Target, a CULT domain-containing protein from a Limisphaerales bacterium: MATFWYQYSTPKPVPAPLARLSSPPQDETWLCSWCLNHVADEMDRFTISGADELTFVNPAGKRFKIITFKRAPGCAQRGAPTFKQTWFPGFAWTYSVCRRCGTQLGWKYLGHGEFYGLIKDRLVRGSLVWN

Starting design, a helical minibinder of 94 residues: SDEEAKRSAEIIIRRIFDMAEENPEGSRRGLIAEIKRIAEWLKKQIGKISTKFLRRRARALYELFEENKEELAKYFSEEELEEIRRVLKELMNL

The site centred on a target loop carrying Ser33, Trp34, Cys35 and Leu36, which faced the binder's first three helices. Around it lay the target's Lys62, its Arg100 to Gln104 loop, and the stretch from Lys120 to Asn131. All structures and binding outcomes here were predicted by computer, and none was measured.

## Mutant 1

Glu4Lys, Ile38Trp and Ile49Trp had a strongly negative predicted effect. The binder's Glu4 had rested against target Leu128, Ile38 against target Trp34, Cys35 and Cys101, and Ile49 against target Leu36. The mutant could not be placed reliably. Its tryptophans may have crowded the central loop, though the charge reversal could also have contributed.

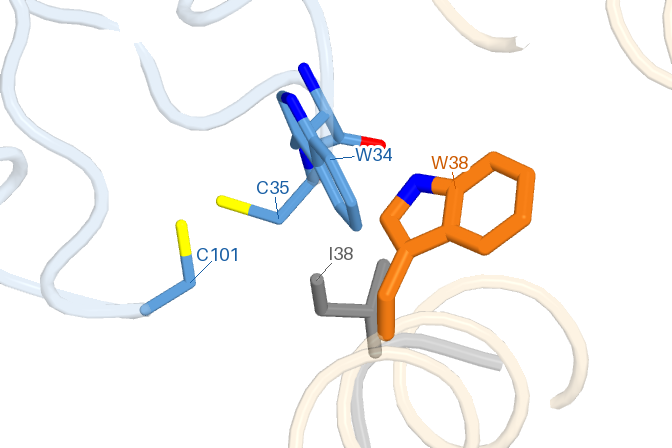
Ile38Trp, overlaid on the earlier pose, by target Trp34, Cys35 and Cys101, with the old side chain gray, the new one orange and the target blue. These views use one predicted model apiece and draw its polar contacts as dashes; the text counts only contacts that most of the models share.

## Mutant 2

With Ile38Val and Arg57Trp, the modelled interaction became much weaker and its geometry uncertain. Valine shortened a side chain facing the central loop. The binder's Arg57, on helix 3, had hydrogen-bonded to the backbone of target Ser33 and Trp34, an arrangement tryptophan would be unlikely to reproduce.

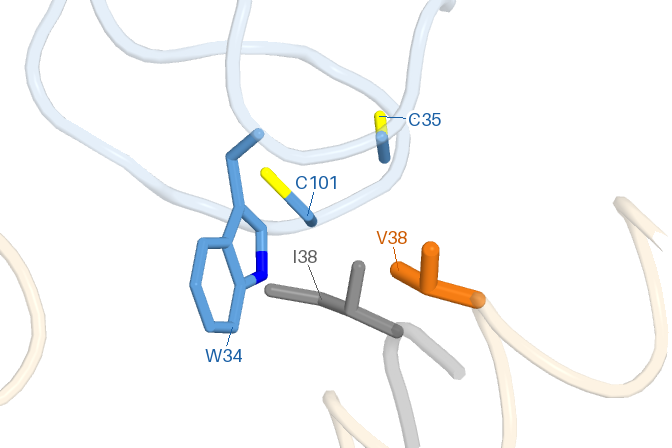
Ile38Val beside target Trp34, Cys35 and Cys101.

## Mutant 3

Arg14Asn, Lys48Phe and Arg57Leu made the modelled interface deteriorate sharply, leaving no dependable pose. The binder's Arg14 had lacked lasting contacts, and Lys48 had bonded to target Asn131 through backbone atoms, which phenylalanine also has. Suspicion therefore fell on Arg57Leu, since a leucine side chain cannot donate hydrogen bonds.

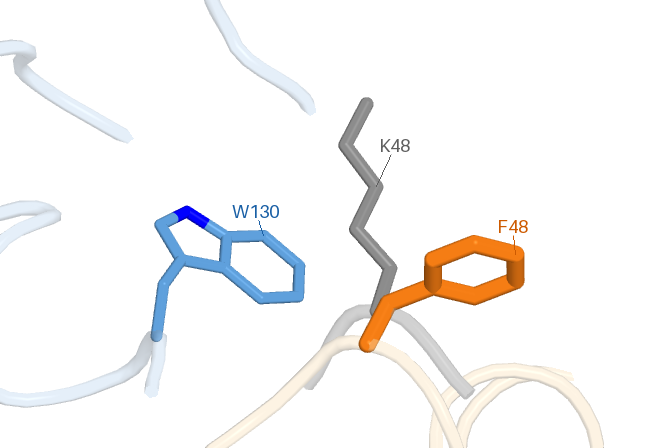
Lys48Phe beside target Trp130.

## Mutant 4

The predicted effect of Ser1Asn, Arg15His and Phe53Leu was heavily negative, and the binding mode was unresolved. The binder's Ser1 had only grazed target Leu128. Arg15, however, had lain against target Trp34 and Arg122 and hydrogen-bonded to Thr103, while Phe53 had covered target Leu36 and Val129. Shorter side chains may have left either patch unsatisfied.

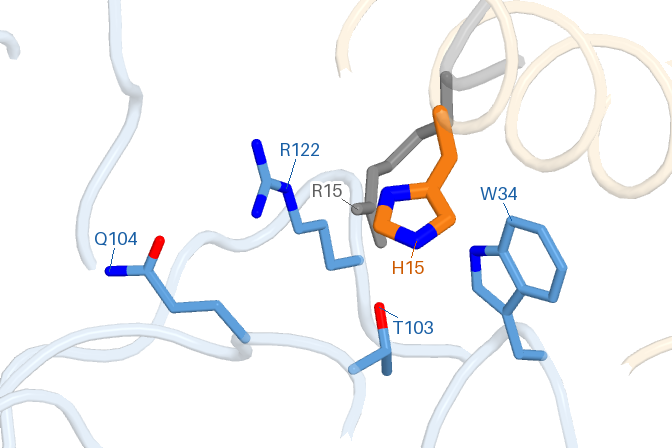
Arg15His, overlaid on the earlier pose, with target Trp34, Thr103, Gln104 and Arg122.

## Mutant 5

Arg15Leu and Leu42Phe weakened the modelled interaction. Leucine at binder position 15 removed a positive charge near target Arg122, but lost the bond to Thr103 and the contact with Trp34. Phe42, on helix 2, still met target Cys35 and Leu36. Elsewhere, the binder's Leu31 reached target Trp34 and Ile49 reached Trp130, while Ile38 left target Cys101 and Arg57 lost its bond to Trp34.

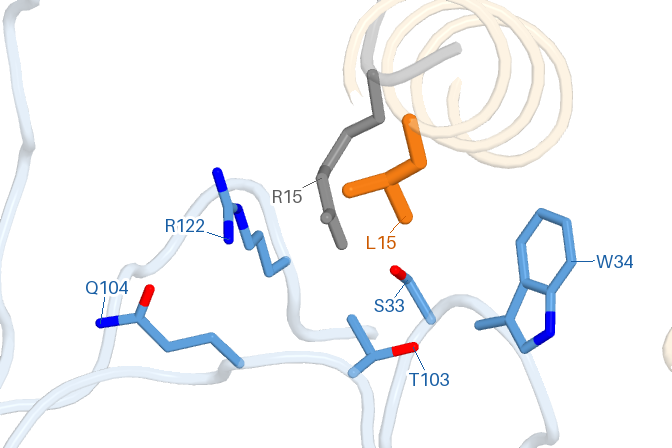
Arg15Leu among target Ser33, Trp34, Thr103, Gln104 and Arg122.

## Mutant 6

The modelled interface deteriorated with Arg15Val and Met19Ile. The binder's Val15 still touched target Trp34 and Arg122 but could not bond to Thr103, and Ile19 lost methionine's faint contact with Trp34. A new salt bridge from binder Asp18 to target Arg122 did not compensate. Arginine's reach and polar tip seemed to outweigh the nearby like charge.

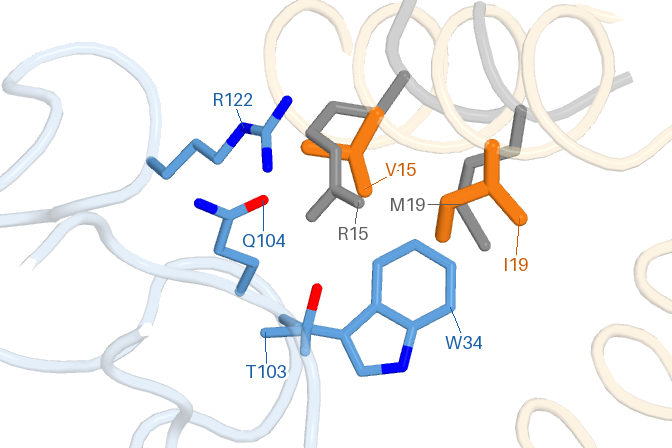
Arg15Val and Met19Ile with target Trp34, Thr103, Gln104 and Arg122.

## Mutant 7

Glu4Arg, Glu22Arg and Ile46Met left the modelled interaction far weaker. The binder's Arg4 stayed against target Leu128, and Met46 gained a backbone hydrogen bond to target Asn131. Reversing the charge at binder position 22 removed the salt bridge to target Lys62, a plausible cost. Binder Arg37 also lost its bond to the backbone of target Arg100.

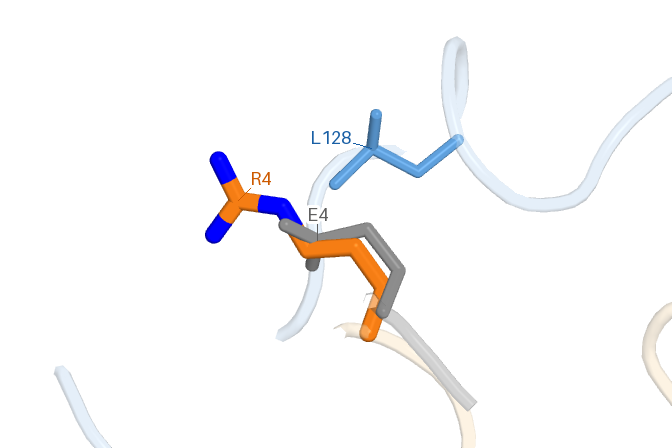
Glu4Arg beside target Leu128.

## Mutant 8

Glu22Asp, Glu34Trp and Arg37Asn left the modelled interface about as good as before. The binder's Asp22 preserved the salt bridge to target Lys62. Its new tryptophan, replacing a glutamate that scarcely reached the target, lay against target Trp34, Cys101 and Thr103 and bonded to the Cys101 backbone. The shorter Asn37 gave up arginine's bonds to the backbone of target Arg100 and Cys101, so gains and losses may have cancelled.

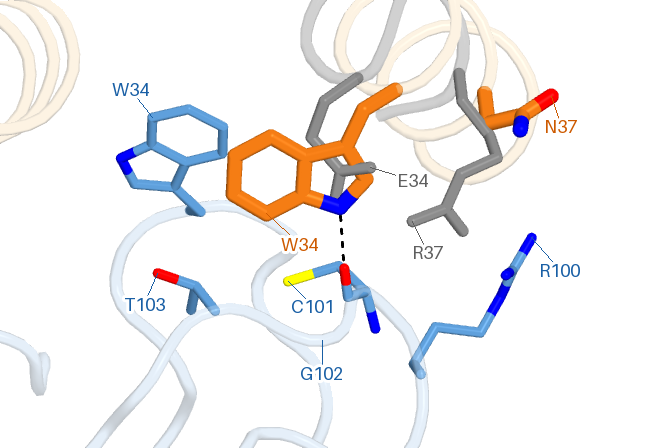
Glu34Trp and Arg37Asn with target Trp34, Arg100, Cys101, Gly102 and Thr103.

## Mutant 9

For Arg15Lys, Ile49Phe and Phe53Met, the predicted effect was severely negative, with no trustworthy placement. Lysine kept the charge at binder position 15 but lacked arginine's flat, hydrogen-bonding tip. The other replacements reshaped the binder's cover over target Leu36, so no single cause stood out.

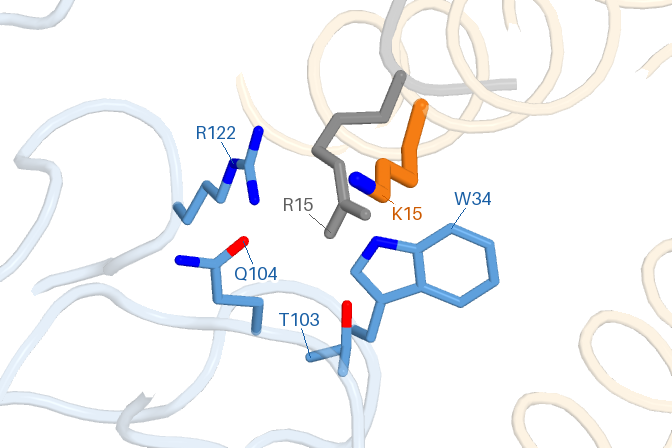
Arg15Lys, overlaid on the earlier pose, near target Trp34, Thr103, Gln104 and Arg122.

## Mutant 10

Trp41Phe, Gly47Ser and Phe53Pro greatly weakened the modelled interaction, and no clear pose emerged. Phenylalanine lacked the ring NH that had let binder Trp41 bond to the backbone of target Cys35. Serine may have constrained the binder's backbone where Gly47 had bonded to target Asn131, and proline removed an aromatic contact while probably distorting helix 3.

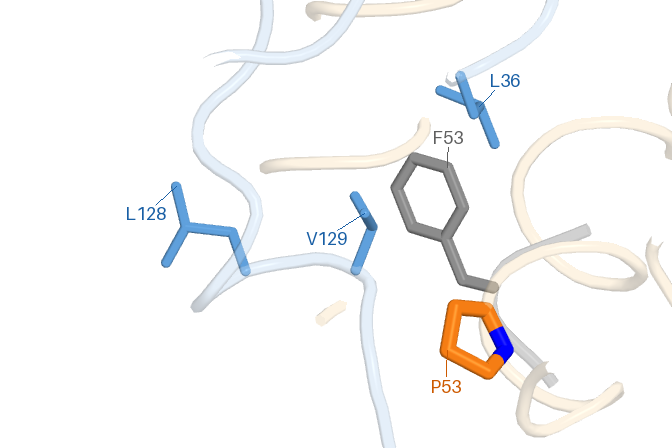
Phe53Pro, overlaid on the earlier pose, by target Leu36, Leu128 and Val129.

## Mutant 11

After Ile12Val, Arg15Lys and Leu42Lys, the modelled interface deteriorated badly and the binder's position was uncertain. Its Ile12 had only brushed target Ser33. Lys42 put a charge where leucine had met the nonpolar target Cys35 and Leu36, which was probably costly, although the repeated Arg15Lys may have shared the blame.

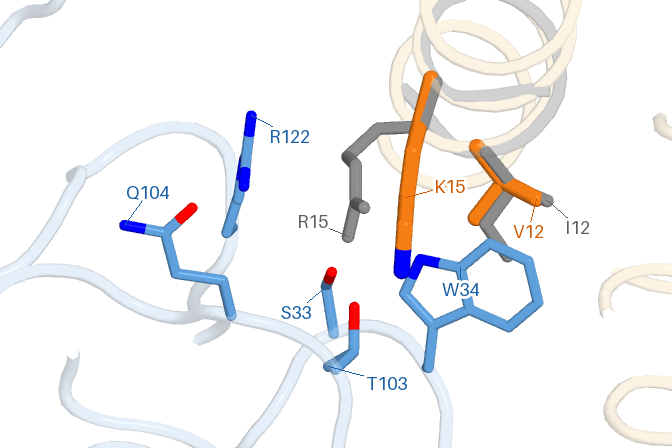
Arg15Lys and Ile12Val, overlaid on the earlier pose, with target Ser33, Trp34, Thr103, Gln104 and Arg122.

## Mutant 12

Glu34Trp, Ile49Leu and Arg57Leu had a large negative predicted effect and gave no reliable complex. Glu34Trp had been tolerated in mutant 8, and Ile49Leu was a mild change beside target Leu36. Losing binder Arg57's bonds to the target backbone was the likeliest explanation, as in mutants 2 and 3.

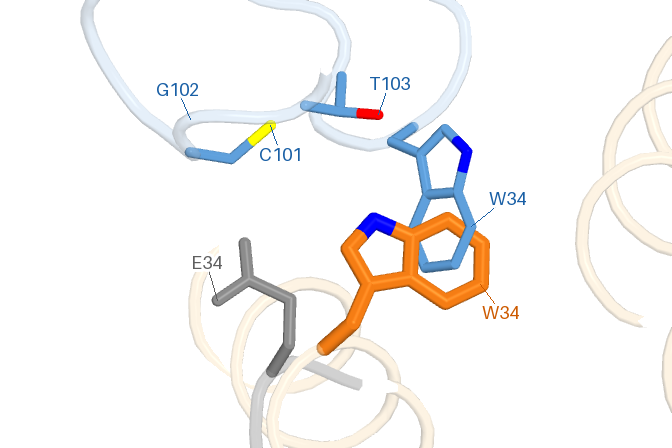
Glu34Trp, overlaid on the earlier pose, by target Trp34, Cys101, Gly102 and Thr103.

## Mutant 13

Ser8Gln, Ile11Asn and Leu42Phe strengthened the modelled interaction, and this became the best design so far. On helix 1, Gln8 reached further than serine, bonding to the backbone of target Leu123 and touching Val124. Asn11 kept isoleucine's contact with target Asp121 and added a bond to its backbone. Phe42 again met target Cys35 and Leu36, with the same surrounding shifts as in mutant 5. That suggested Arg15Leu had been the liability there, without showing that phenylalanine itself helped.

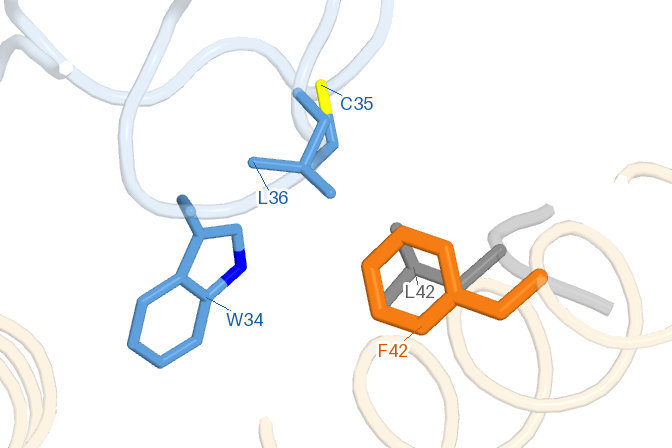
Leu42Phe beside target Trp34, Cys35 and Leu36.

## Mutant 14

Added to mutant 13, Ser1Asn and Gln8Val had a positive predicted effect and were carried forward. The binder's Asn1 just skimmed target Leu128. Val8 kept the contact with target Val124, a good nonpolar match, and gave up the bond to Leu123, which binder Arg7 took over. Binder Glu4 and Glu34 gained contacts with target Val124 and Trp34 respectively, while Lys48 and Ile49 lost some of theirs. This mixed exchange did not clearly explain the gain.

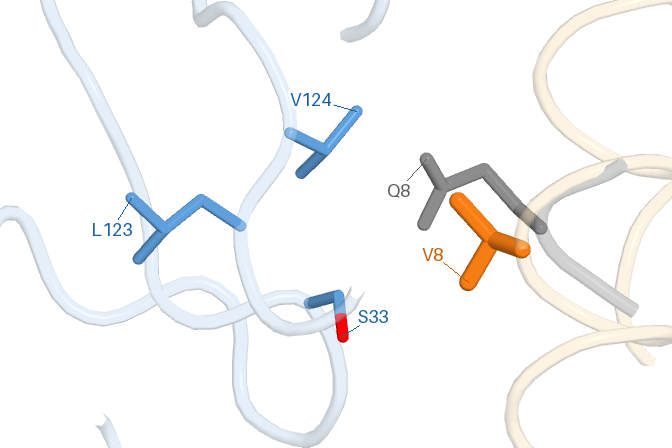
Gln8Val with target Ser33, Leu123 and Val124.

## Mutant 15

The modelled interface improved again when Ile38Asn, Ile46Leu and Phe53Tyr were added to mutant 14, and all were kept. The binder's Asn38 stayed against target Trp34 and Cys35 and added a bond to the Trp34 backbone, suggesting that this position could exploit the loop's polar edge. Tyr53 covered target Leu36 and Val129, where phenylalanine had by then been touching Val124 and Val129. Leu46 hardly reached target Asn131. Binder Trp41 and Gly47 also regained bonds to target Cys35 and Asn131 respectively.

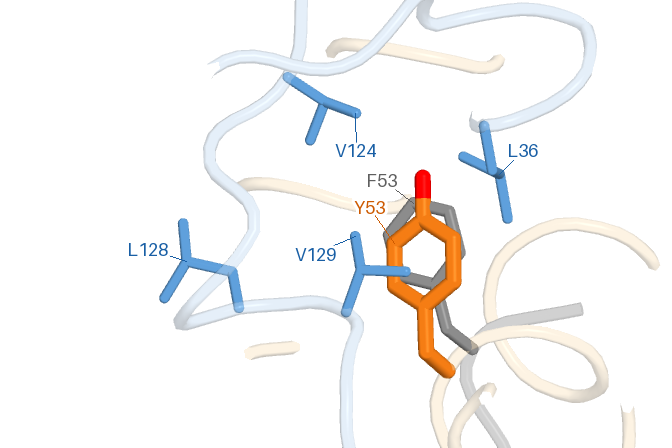
Phe53Tyr among target Leu36, Val124, Leu128 and Val129.

## Mutant 16

Ala20Leu, Gln45Asn and Arg86Lys, made on the best design so far, had an essentially neutral predicted effect and were not kept. None of these binder positions had a lasting target contact before or after, although binder Val8 slipped away from target Ser33.

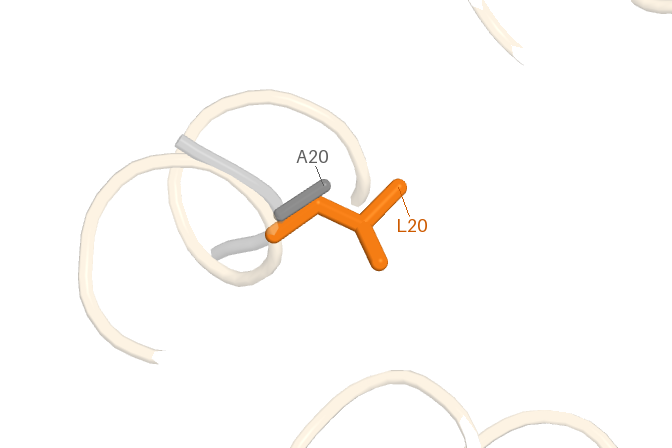
Ala20Leu, with no target residue near enough to be drawn.

## The resulting design

Mutant 15 was the best overall, with a confidently modelled interface and far stronger predicted binding than the start. It carried Ser1Asn, Ser8Val, Ile11Asn, Ile38Asn, Leu42Phe, Ile46Leu and Phe53Tyr. Its model also showed binder Met19, Glu22, Asn23, Leu31 and Glu34 meeting the target's Phe4 to Gln7 segment, contacts not traceable to any one replacement.

Final sequence: NDEEAKRVAENIIRRIFDMAEENPEGSRRGLIAEIKRNAEWFKKQLGKISTKYLRRRARALYELFEENKEELAKYFSEEELEEIRRVLKELMNL

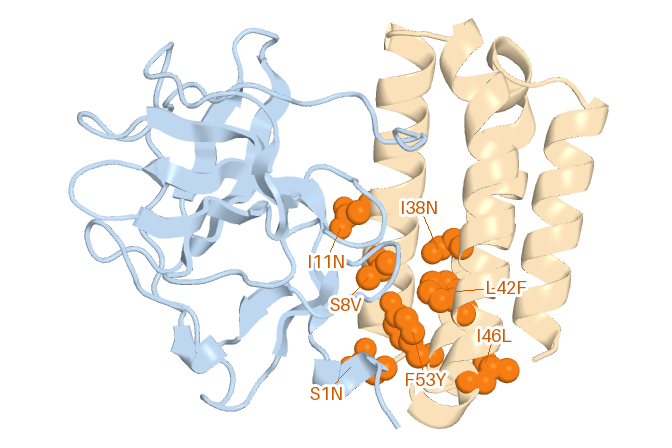
The final complex, with the target pale blue, the binder pale orange and side chains that differ from the start as orange spheres.

## What the predictions favored

The predictions favored a binder that hydrogen-bonded to the target's exposed backbone and covered the adjoining nonpolar side chains. At the central loop, binder Asn38, Trp41 and Arg57 supplied the bonds, while Phe42, Ile49 and an aromatic residue at 53 covered target Leu36 and its neighbors. Along helix 1, the preferred set was a small nonpolar residue at 8 against target Val124, asparagine at 11 by Asp121, and arginine at 15 reaching Thr103. Binder Asp18 paired with target Lys62, and the backbone of binder residues 47 to 50 bonded to target Val129 and Asn131.

Every mutant that replaced binder Arg15, Arg57 or Ile49 had weaker predicted binding, as did those with a nonaromatic residue at 53, a positive charge at 4, 22 or 42, or tryptophan or valine at 38. These are the changes to avoid first, bearing in mind that no replacement was tested alone.